The target was a bacterial transcriptional regulator of the BlaI/MecI/CopY family.

Target sequence: MPRSDDPPPLHELESLVMEEVWSQGQATVREVLSALNDGEKVRAYTTVMTIMTRLEAKGLLTRERRGKTDIYKPVMSREQYLSARAESEVEALVSEFGDIALAQFAERVGKLDTRRLDALRKLAARD

Starting binder sequence: SRKERLKRRFRELAAQADAIEEKVIAVEDRMDAIEDDPDGDQDELAALAVELDALMDARDATIDKMDAVFDGFASDDDMFDFFDERLAQ

This is the structural model for those sequences.
Amino acid sequence: MPRSDDPPPLHELESLVMEEVWSQGQATVREVLSALNDGEKVRAYTTVMTIMTRLEAKGLLTRERRGKTDIYKPVMSREQYLSARAESEVEALVSEFGDIALAQFAERVGKLDTRRLDALRKLAARD
Amino acid sequence: SRKERLKRRFRELAAQADAIEEKVIAVEDRMDAIEDDPDGDQDELAALAVELDALMDARDATIDKMDAVFDGFASDDDMFDFFDERLAQ
């Protein structure tokens, strides 16, 4: 069962916003908007603004006013977020499917070569 | 319908936020021009700083109202469907 302070899953657009803030280290709404609008889809300022405000409410961003500008910073690193989400999803699958989920994990791990297994062990040992 | 009323309210608030943002940009541009001028009018700069603070407060208030509208949606999926409808192309 997920802990009460586990980070929530993200919708695709929320993920795009978080990736930009993680990549930049901190960002304003305008900076995120500019980065996202370099792509095929062009988003409105108010869409990005609303997403960032709601990500703050979800505990994934903090907002600091510096002079004339609101700067958003991530509460946790990308790696911390992904680790917490992965832990939560694995726990949910095991809770729902029990040994069936464990058997699927064992099957996939059993197909990995030694180099990939060593890389996975190093990843699993991180905080 | 209730969903269509929420979307209409959000569009009204978004238009207000866009108008405020336009004014914020104009005030910032004017402040930058004064700061770059060695003879820049410092009384005007101070007045613009006060105006900018007021505009930012109004923008924050509009954002809060937009969040309240989205809290009225049944799910985040409805909110994100609405954002897809608003894509510029």

The structures and binding effects described here were all predicted by computation, and none was measured in an experiment.

The first mutant carried R86E in helix 3 of the starting binder, its parent. Predicted affinity stayed about the same. The arginine had hydrogen-bonded to target T46 and T47, whereas the shorter, negatively charged glutamate found no lasting partner. Those bonds apparently contributed little net binding, as can happen when polar groups are equally well served by water. The change was not kept.

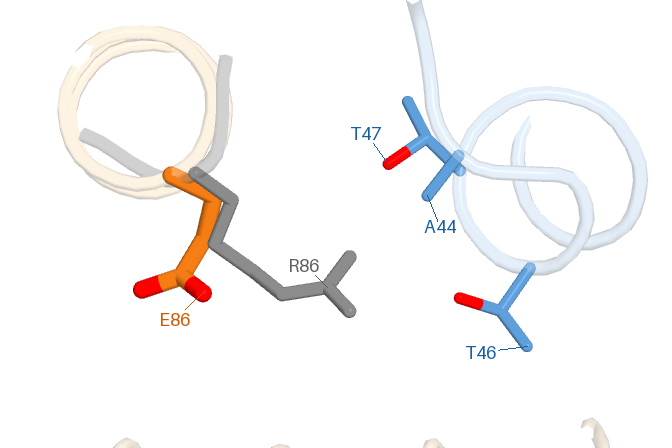
R86E beside target A44, T46 and T47, with the old side chain in gray, the new one in orange and the target's residues in blue. Here and below, any dashes link polar atoms that lie close in one sampled model; the text goes by what most predictions agree on, which may be fewer bonds.

E28Q in helix 1 was paired with D76W in helix 3, and I'd call the pair neutral for predicted binding. Q28 replaced a salt bridge to target R30 with a hydrogen bond and also bonded to the backbone of target K68. W76 gave up salt bridges to target R54 and K58 to lie against H11, E14 and I51, with a hydrogen bond to H11. Salt bridges appeared elsewhere, while binder M79 and F80 lost some packing. Gains and losses may have cancelled, and the parent stood.

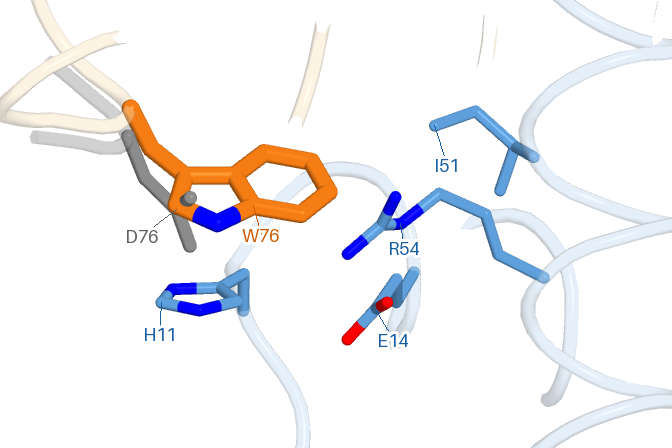
D76W with target H11, E14, I51 and R54, the old binder superimposed on the new pose.

Next to the parent, the helix 3 mutant F80Y was predicted to bind about equally well. Phenylalanine had rested against target H11, E14 and I51. Tyrosine stayed on H11 and E14 and added a hydrogen bond to E14, but left I51. Trading a nonpolar contact for a polar one seemed to bring no advantage, and F80 remained.

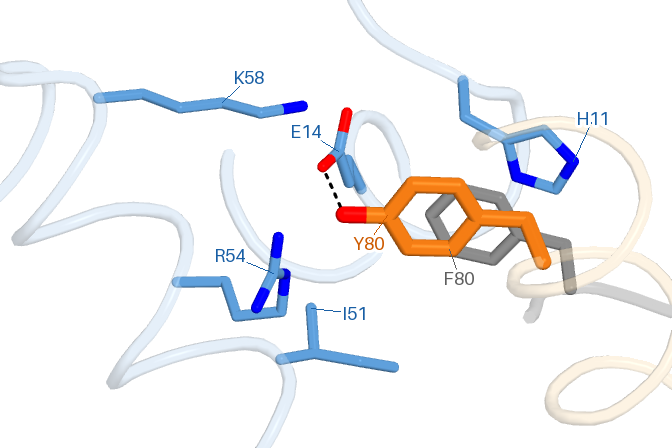
F80Y among target H11, E14, I51, R54 and K58.

With L87S, near the end of helix 3, computed affinity was essentially unchanged. Leucine had leaned on target K41 and R43, and the small serine only grazed that stretch. Binder D84 gained a salt bridge to target K41, while binder D76 lost its bridges to target R54 and K58. The leucine's packing appeared to be worth little, and serine was not adopted.

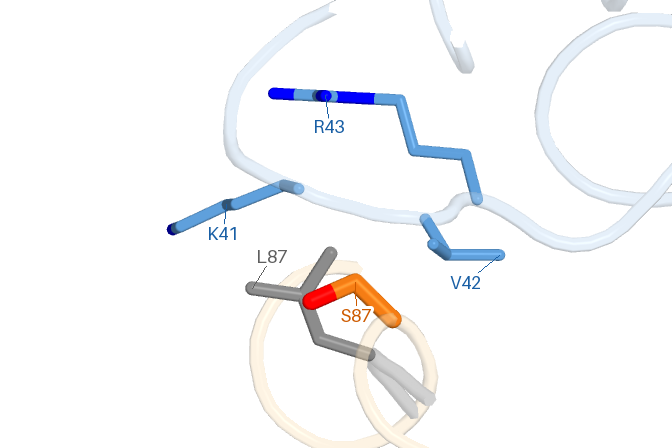
L87S alongside target K41, V42 and R43.

I'd call D67N, in helix 2, a winner for predicted binding. Aspartate had only skimmed target T50, T53 and R54, but asparagine formed a hydrogen bond to T53. The two side chains are nearly the same size, so the benefit plausibly came from the amide, which can donate hydrogen bonds and is cheaper to withdraw from water than a carboxylate. Although binder D76 lost its salt bridge to target R54, this mutant became the parent.

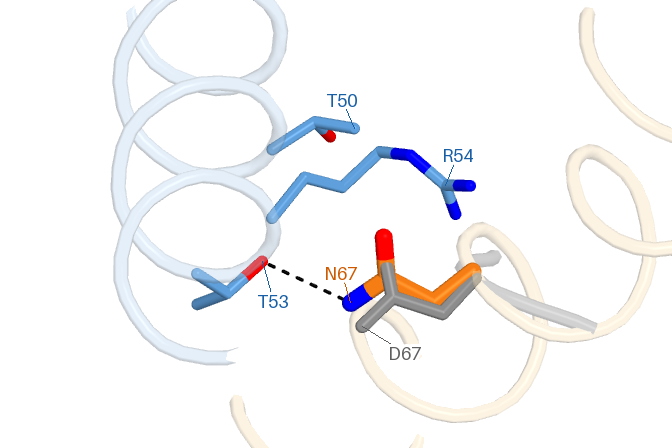
D67N facing target T50, T53 and R54.

Compared with this new parent, the helix 3 mutant D76T bound about as well in the model. Aspartate had formed a salt bridge with target K58, while threonine made no persistent contact, and binder M79 also came away from target R54. The bridge therefore looked dispensable, as solvent-exposed ion pairs often are. The parent was retained.

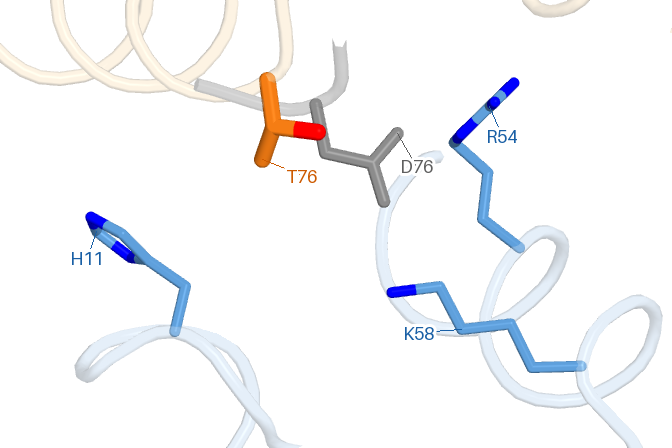
D76T near target H11, R54 and K58.

Predicted affinity for F70Q, in helix 2, held roughly level. The ring had covered target T50 and R54, and glutamine kept only the contact with R54. That arginine also switched its salt bridge from binder D71 to binder D76. An aromatic ring did not seem essential at position 70, but the change was not carried forward.

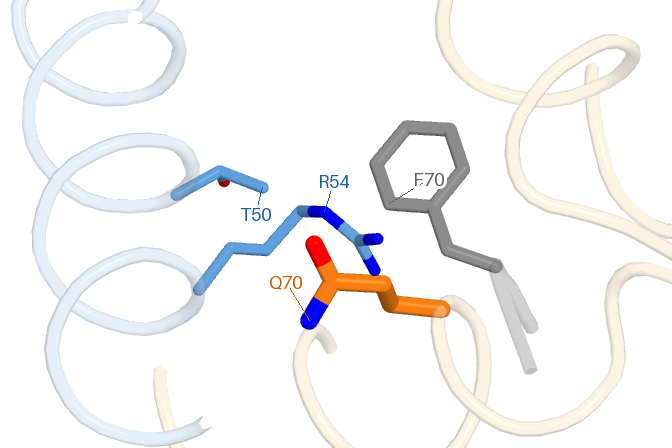
F70Q against target T50 and R54.

F83L, in helix 3, counted as neutral for modelled binding. Phenylalanine had touched target T47, T50 and I51, and leucine still reached T47 and I51. A smaller hydrophobic side chain was apparently enough for this patch, where threonine methyl groups and an isoleucine offer nonpolar surface. The parent kept its phenylalanine.

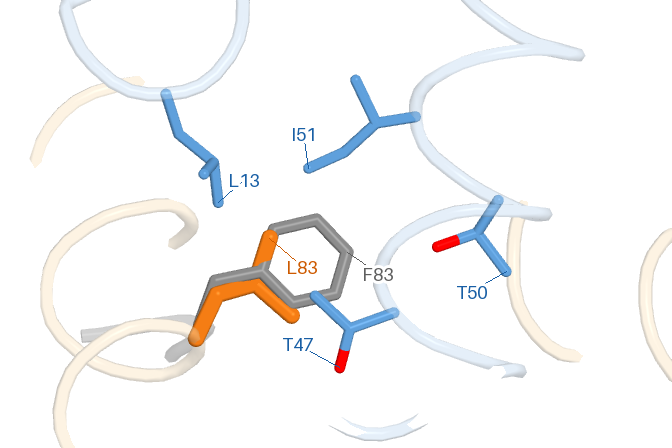
F83L with target L13, T47, T50 and I51.

A mutant combining A14L and D18E in helix 1 was predicted to bind worse than the parent. Both original residues had merely brushed target T46. L14 still made only glancing contact, while E18 lay against T46 and hydrogen-bonded to it. Despite some gains elsewhere, the hydrogen bonds from binder N67 to target T53 and from binder R86 to target T46 disappeared. The added bulk may have shifted the fit, though neither change could be blamed alone. Both were dropped.

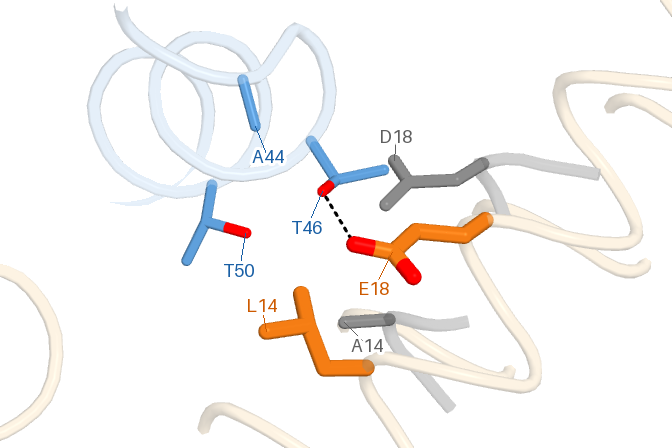
A14L and D18E around target A44, T46 and T50.

When D57L in helix 2 was joined with F80I in helix 3, predicted affinity went down. Binder D57 had scarcely reached target R65, whereas binder F80 had sat against target H11, E14 and I51. The mutant could not be placed reliably on the target, so there were no new contacts to explain the result. Losing a charge near an arginine or swapping a flat ring for a branched side chain could each have mattered. The parent stood.

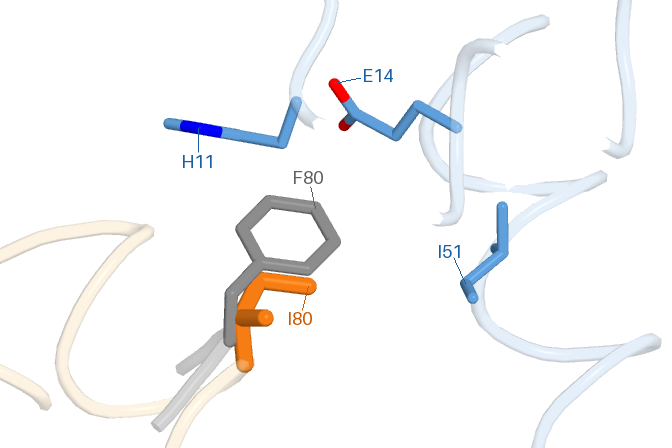
F80I beside target H11, E14 and I51.

I'd rate A74D, in the loop between helices 2 and 3, neutral for predicted binding. Neither alanine nor aspartate held a contact with the target. Nearby, binder D76 regained its salt bridge to target R54 without evident benefit. The added charge presumably stayed in solvent, and it was not kept.

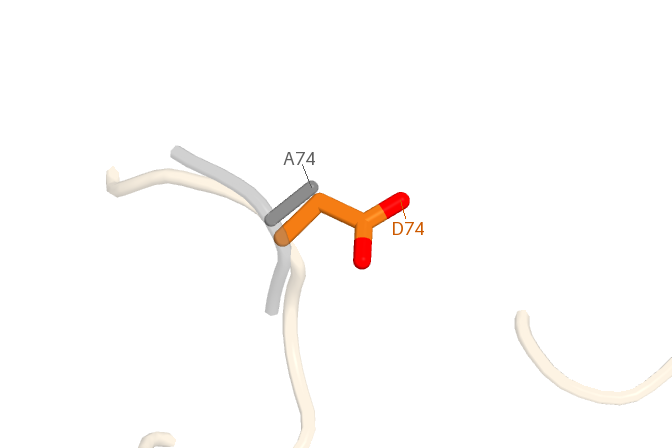
A74D, with no target residue close enough to be drawn.

Set against the parent, the mutant with M56D in helix 2 and M79W in helix 3 had much the same computed binding. D56 lay on target K68 as methionine had, although binder L52 lost its contact there. W79 extended the packing at its position from target R54 to T50 and I51, and binder D18 engaged target T46. The broader contact either added little or was offset by the other change. Neither was retained.

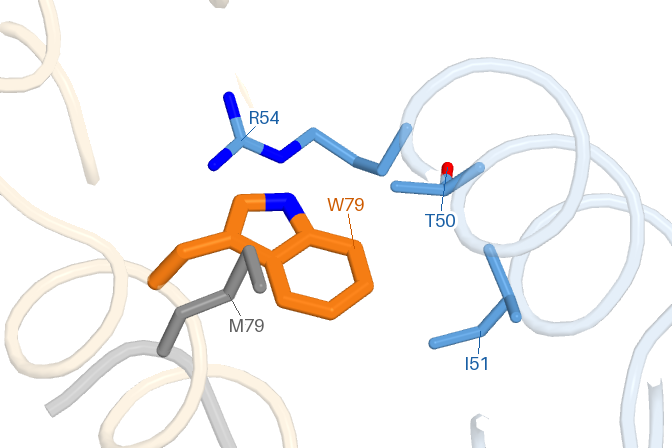
M79W over target T50, I51 and R54.

Expected affinity for the helix 1 mutant A17V stayed about where it was. Alanine had hardly met target T46, and valine filled out toward both Y45 and T46. There was evidently room for a slightly larger side chain, but the contacts did not explain why the extra packing went unrewarded. A17 remained.

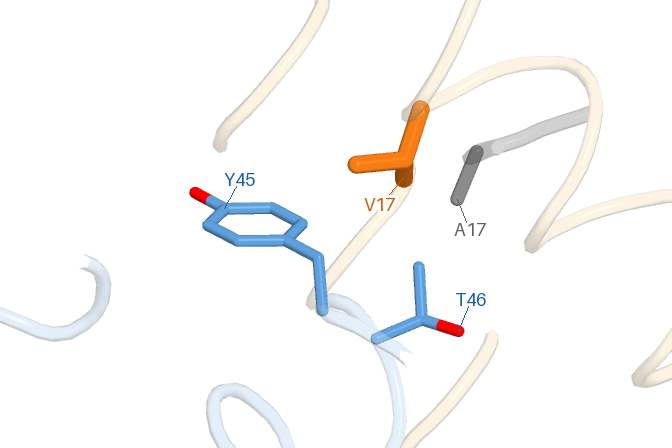
A17V next to target Y45 and T46.

I'd call F70Y, in helix 2, neutral for binding in the model. Tyrosine lay on target T50 and R54 just as phenylalanine had, and its hydroxyl gained no hydrogen bond to the target. Binder M79 slipped off target R54. Together with F70Q, this suggested that position 70 accepted polar groups without profiting from them. The parent was unchanged.

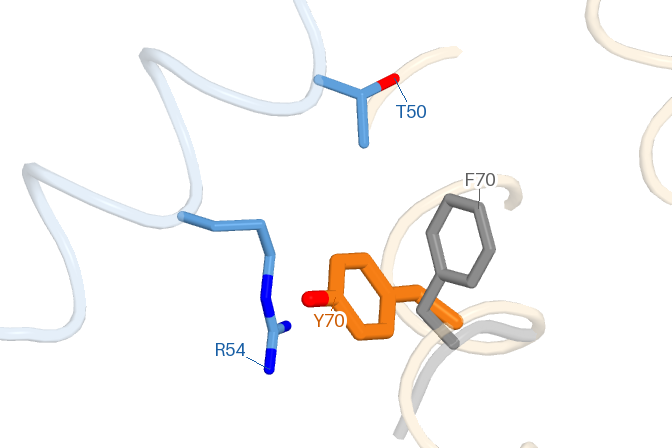
F70Y with target T50 and R54.

Next to the parent, the helix 3 mutant L87D was predicted to bind far better. Leucine had simply rested on target R43. Aspartate packed against both R43 and T47 of the target, forming a salt bridge with the arginine and a hydrogen bond with the threonine. Farther off, binder E21 gained a hydrogen bond to target Y45, and binder I25 met target R30. Since serine had made no difference on the starting binder, the gain probably came from the carboxylate's match to these partners more than from removing leucine. This mutant, carrying D67N and L87D, became the parent.

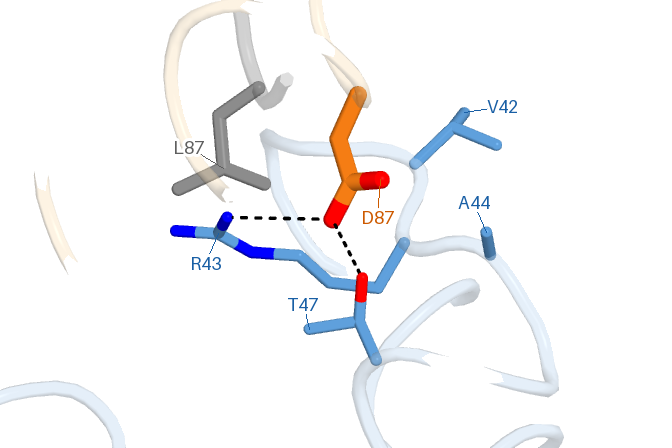
L87D amid target V42, R43, A44 and T47.

Predicted affinity fell with D60E, in helix 2. Both acids formed a salt bridge with target R65, and glutamate even escaped the like charge of target D70, so the local contacts did not explain the decline. The losses lay in helix 1, where binder A14, E21 and I25 gave up interactions with target T46, Y45 and R30, respectively. The extra methylene may have nudged the binder out of its preferred seat. D60 was kept.

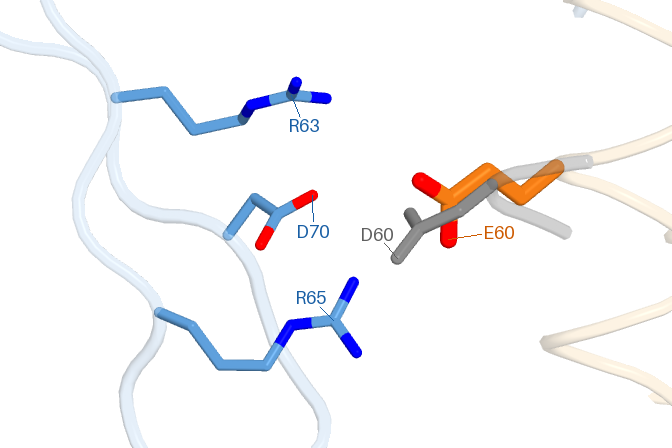
D60E near target R63, R65 and D70.

N67Q, also in helix 2, came out neutral for computed binding. In this parent's model the asparagine made only light contact with target T53 and R54. The longer glutamine pressed against both and hydrogen-bonded to R54. Either amide seemed to serve, which suggested that being polar but uncharged mattered more here than any particular hydrogen bond. N67 stayed.

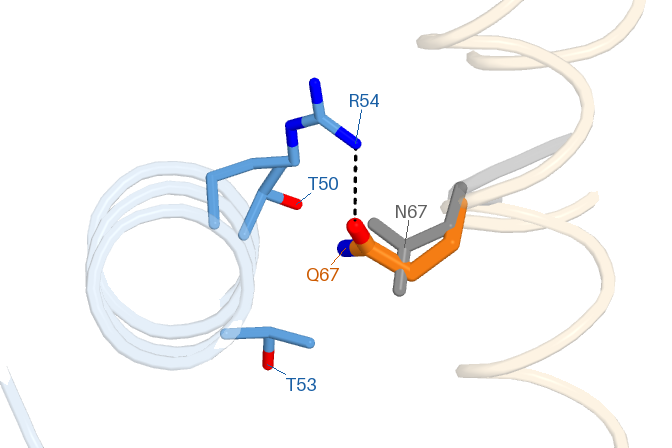
N67Q beside target T50, T53 and R54.

Relative to the parent, the mutant with F70L in helix 2 and F83L in helix 3 was predicted to bind better. L70 kept contact with target R54 but left T50. L83 only grazed target R43, T47 and I51, where the ring had lain on T47, T50 and I51. Elsewhere, binder M66 left target M49, but binder D53 and D57 formed salt bridges with target R65, and binder M56 reached target T69. Smaller side chains may have let helix 2 settle more favorably. F83L alone had been neutral on an earlier parent and F70L had not been tried alone, so the credit belonged to the pair. Both passed into the new parent.

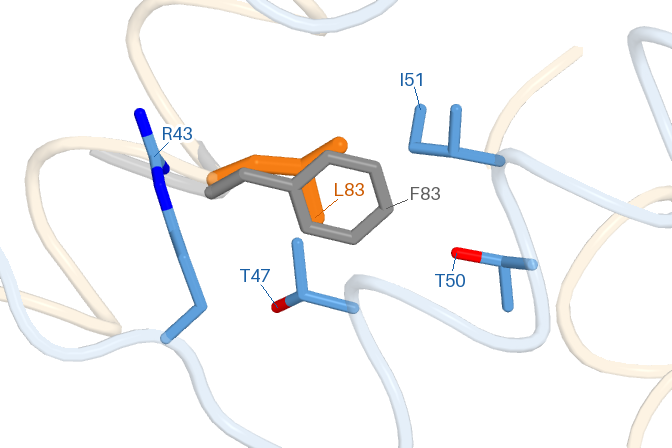
F83L with target R43, T47, T50 and I51.

With D18E and E28Q together in helix 1, predicted affinity stayed about the same. E18 rested on target T46, which aspartate had only brushed. Q28 again exchanged the salt bridge to target R30 for hydrogen bonds to R30 and the backbone of target K68. Binder R59 lost its close approach to target R30 and paired with target D70. These rearrangements seemed to balance, and the parent was retained.

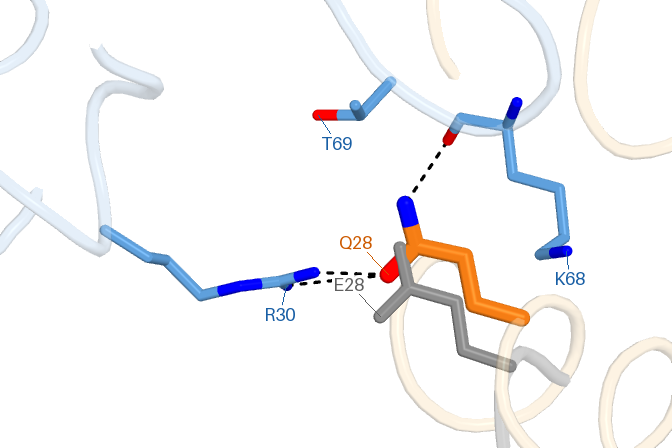
E28Q among target R30, K68 and T69.

The best design overall carried D67N, F70L, F83L and L87D. It was predicted to bind far better than the starting binder, and its interface was modelled with confidence.

Final binder sequence: SRKERLKRRFRELAAQADAIEEKVIAVEDRMDAIEDDPDGDQDELAALAVELDALMDARDATIDKMNAVLDGFASDDDMFDFLDERDAQ

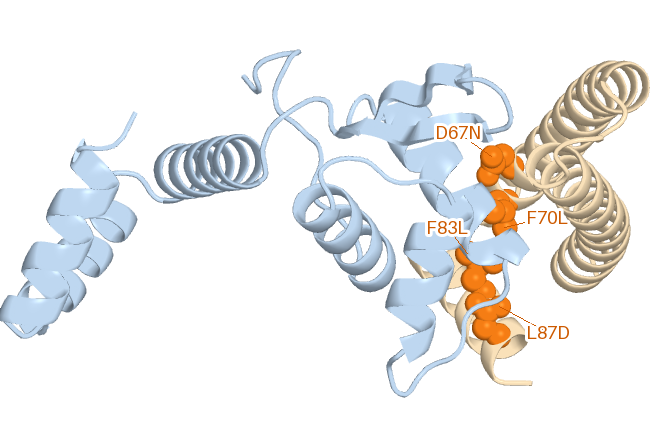
The whole final complex, with the target in pale blue, the binder in pale orange and the side chains that differ from the start as orange spheres.

For this target, the predictions favored acidic side chains facing its basic residues, arranged around a largely uncharged center. The clearest preference was for aspartate at binder position 87, where it could engage both R43 and T47 of the target. In the final model, binder D84 also paired with target R43, binder E21 and E28 with target R30, binder D32 and E35 with target K68, and binder D53, D57 and D60 with target R65.

At the center, binder I63 and M66 laid nonpolar surface along the target helix bearing T46, M49, T50 and T53, though neither was varied. The predictions favored a neutral amide at position 67, facing target T53 and R54, and leucines over phenylalanines at positions 70 and 83 taken together. Position 80, by target H11, E14 and I51, accepted either phenylalanine or tyrosine.

The predictions argued against lengthening binder D60 to glutamate, enlarging positions 14 and 18 together, and combining D57L with F80I. They were largely indifferent to the polar contacts of binder D76 and R86, and to extra packing from position 17. Matching charge and side-chain size to the target surface appeared to count for more than simply adding contact.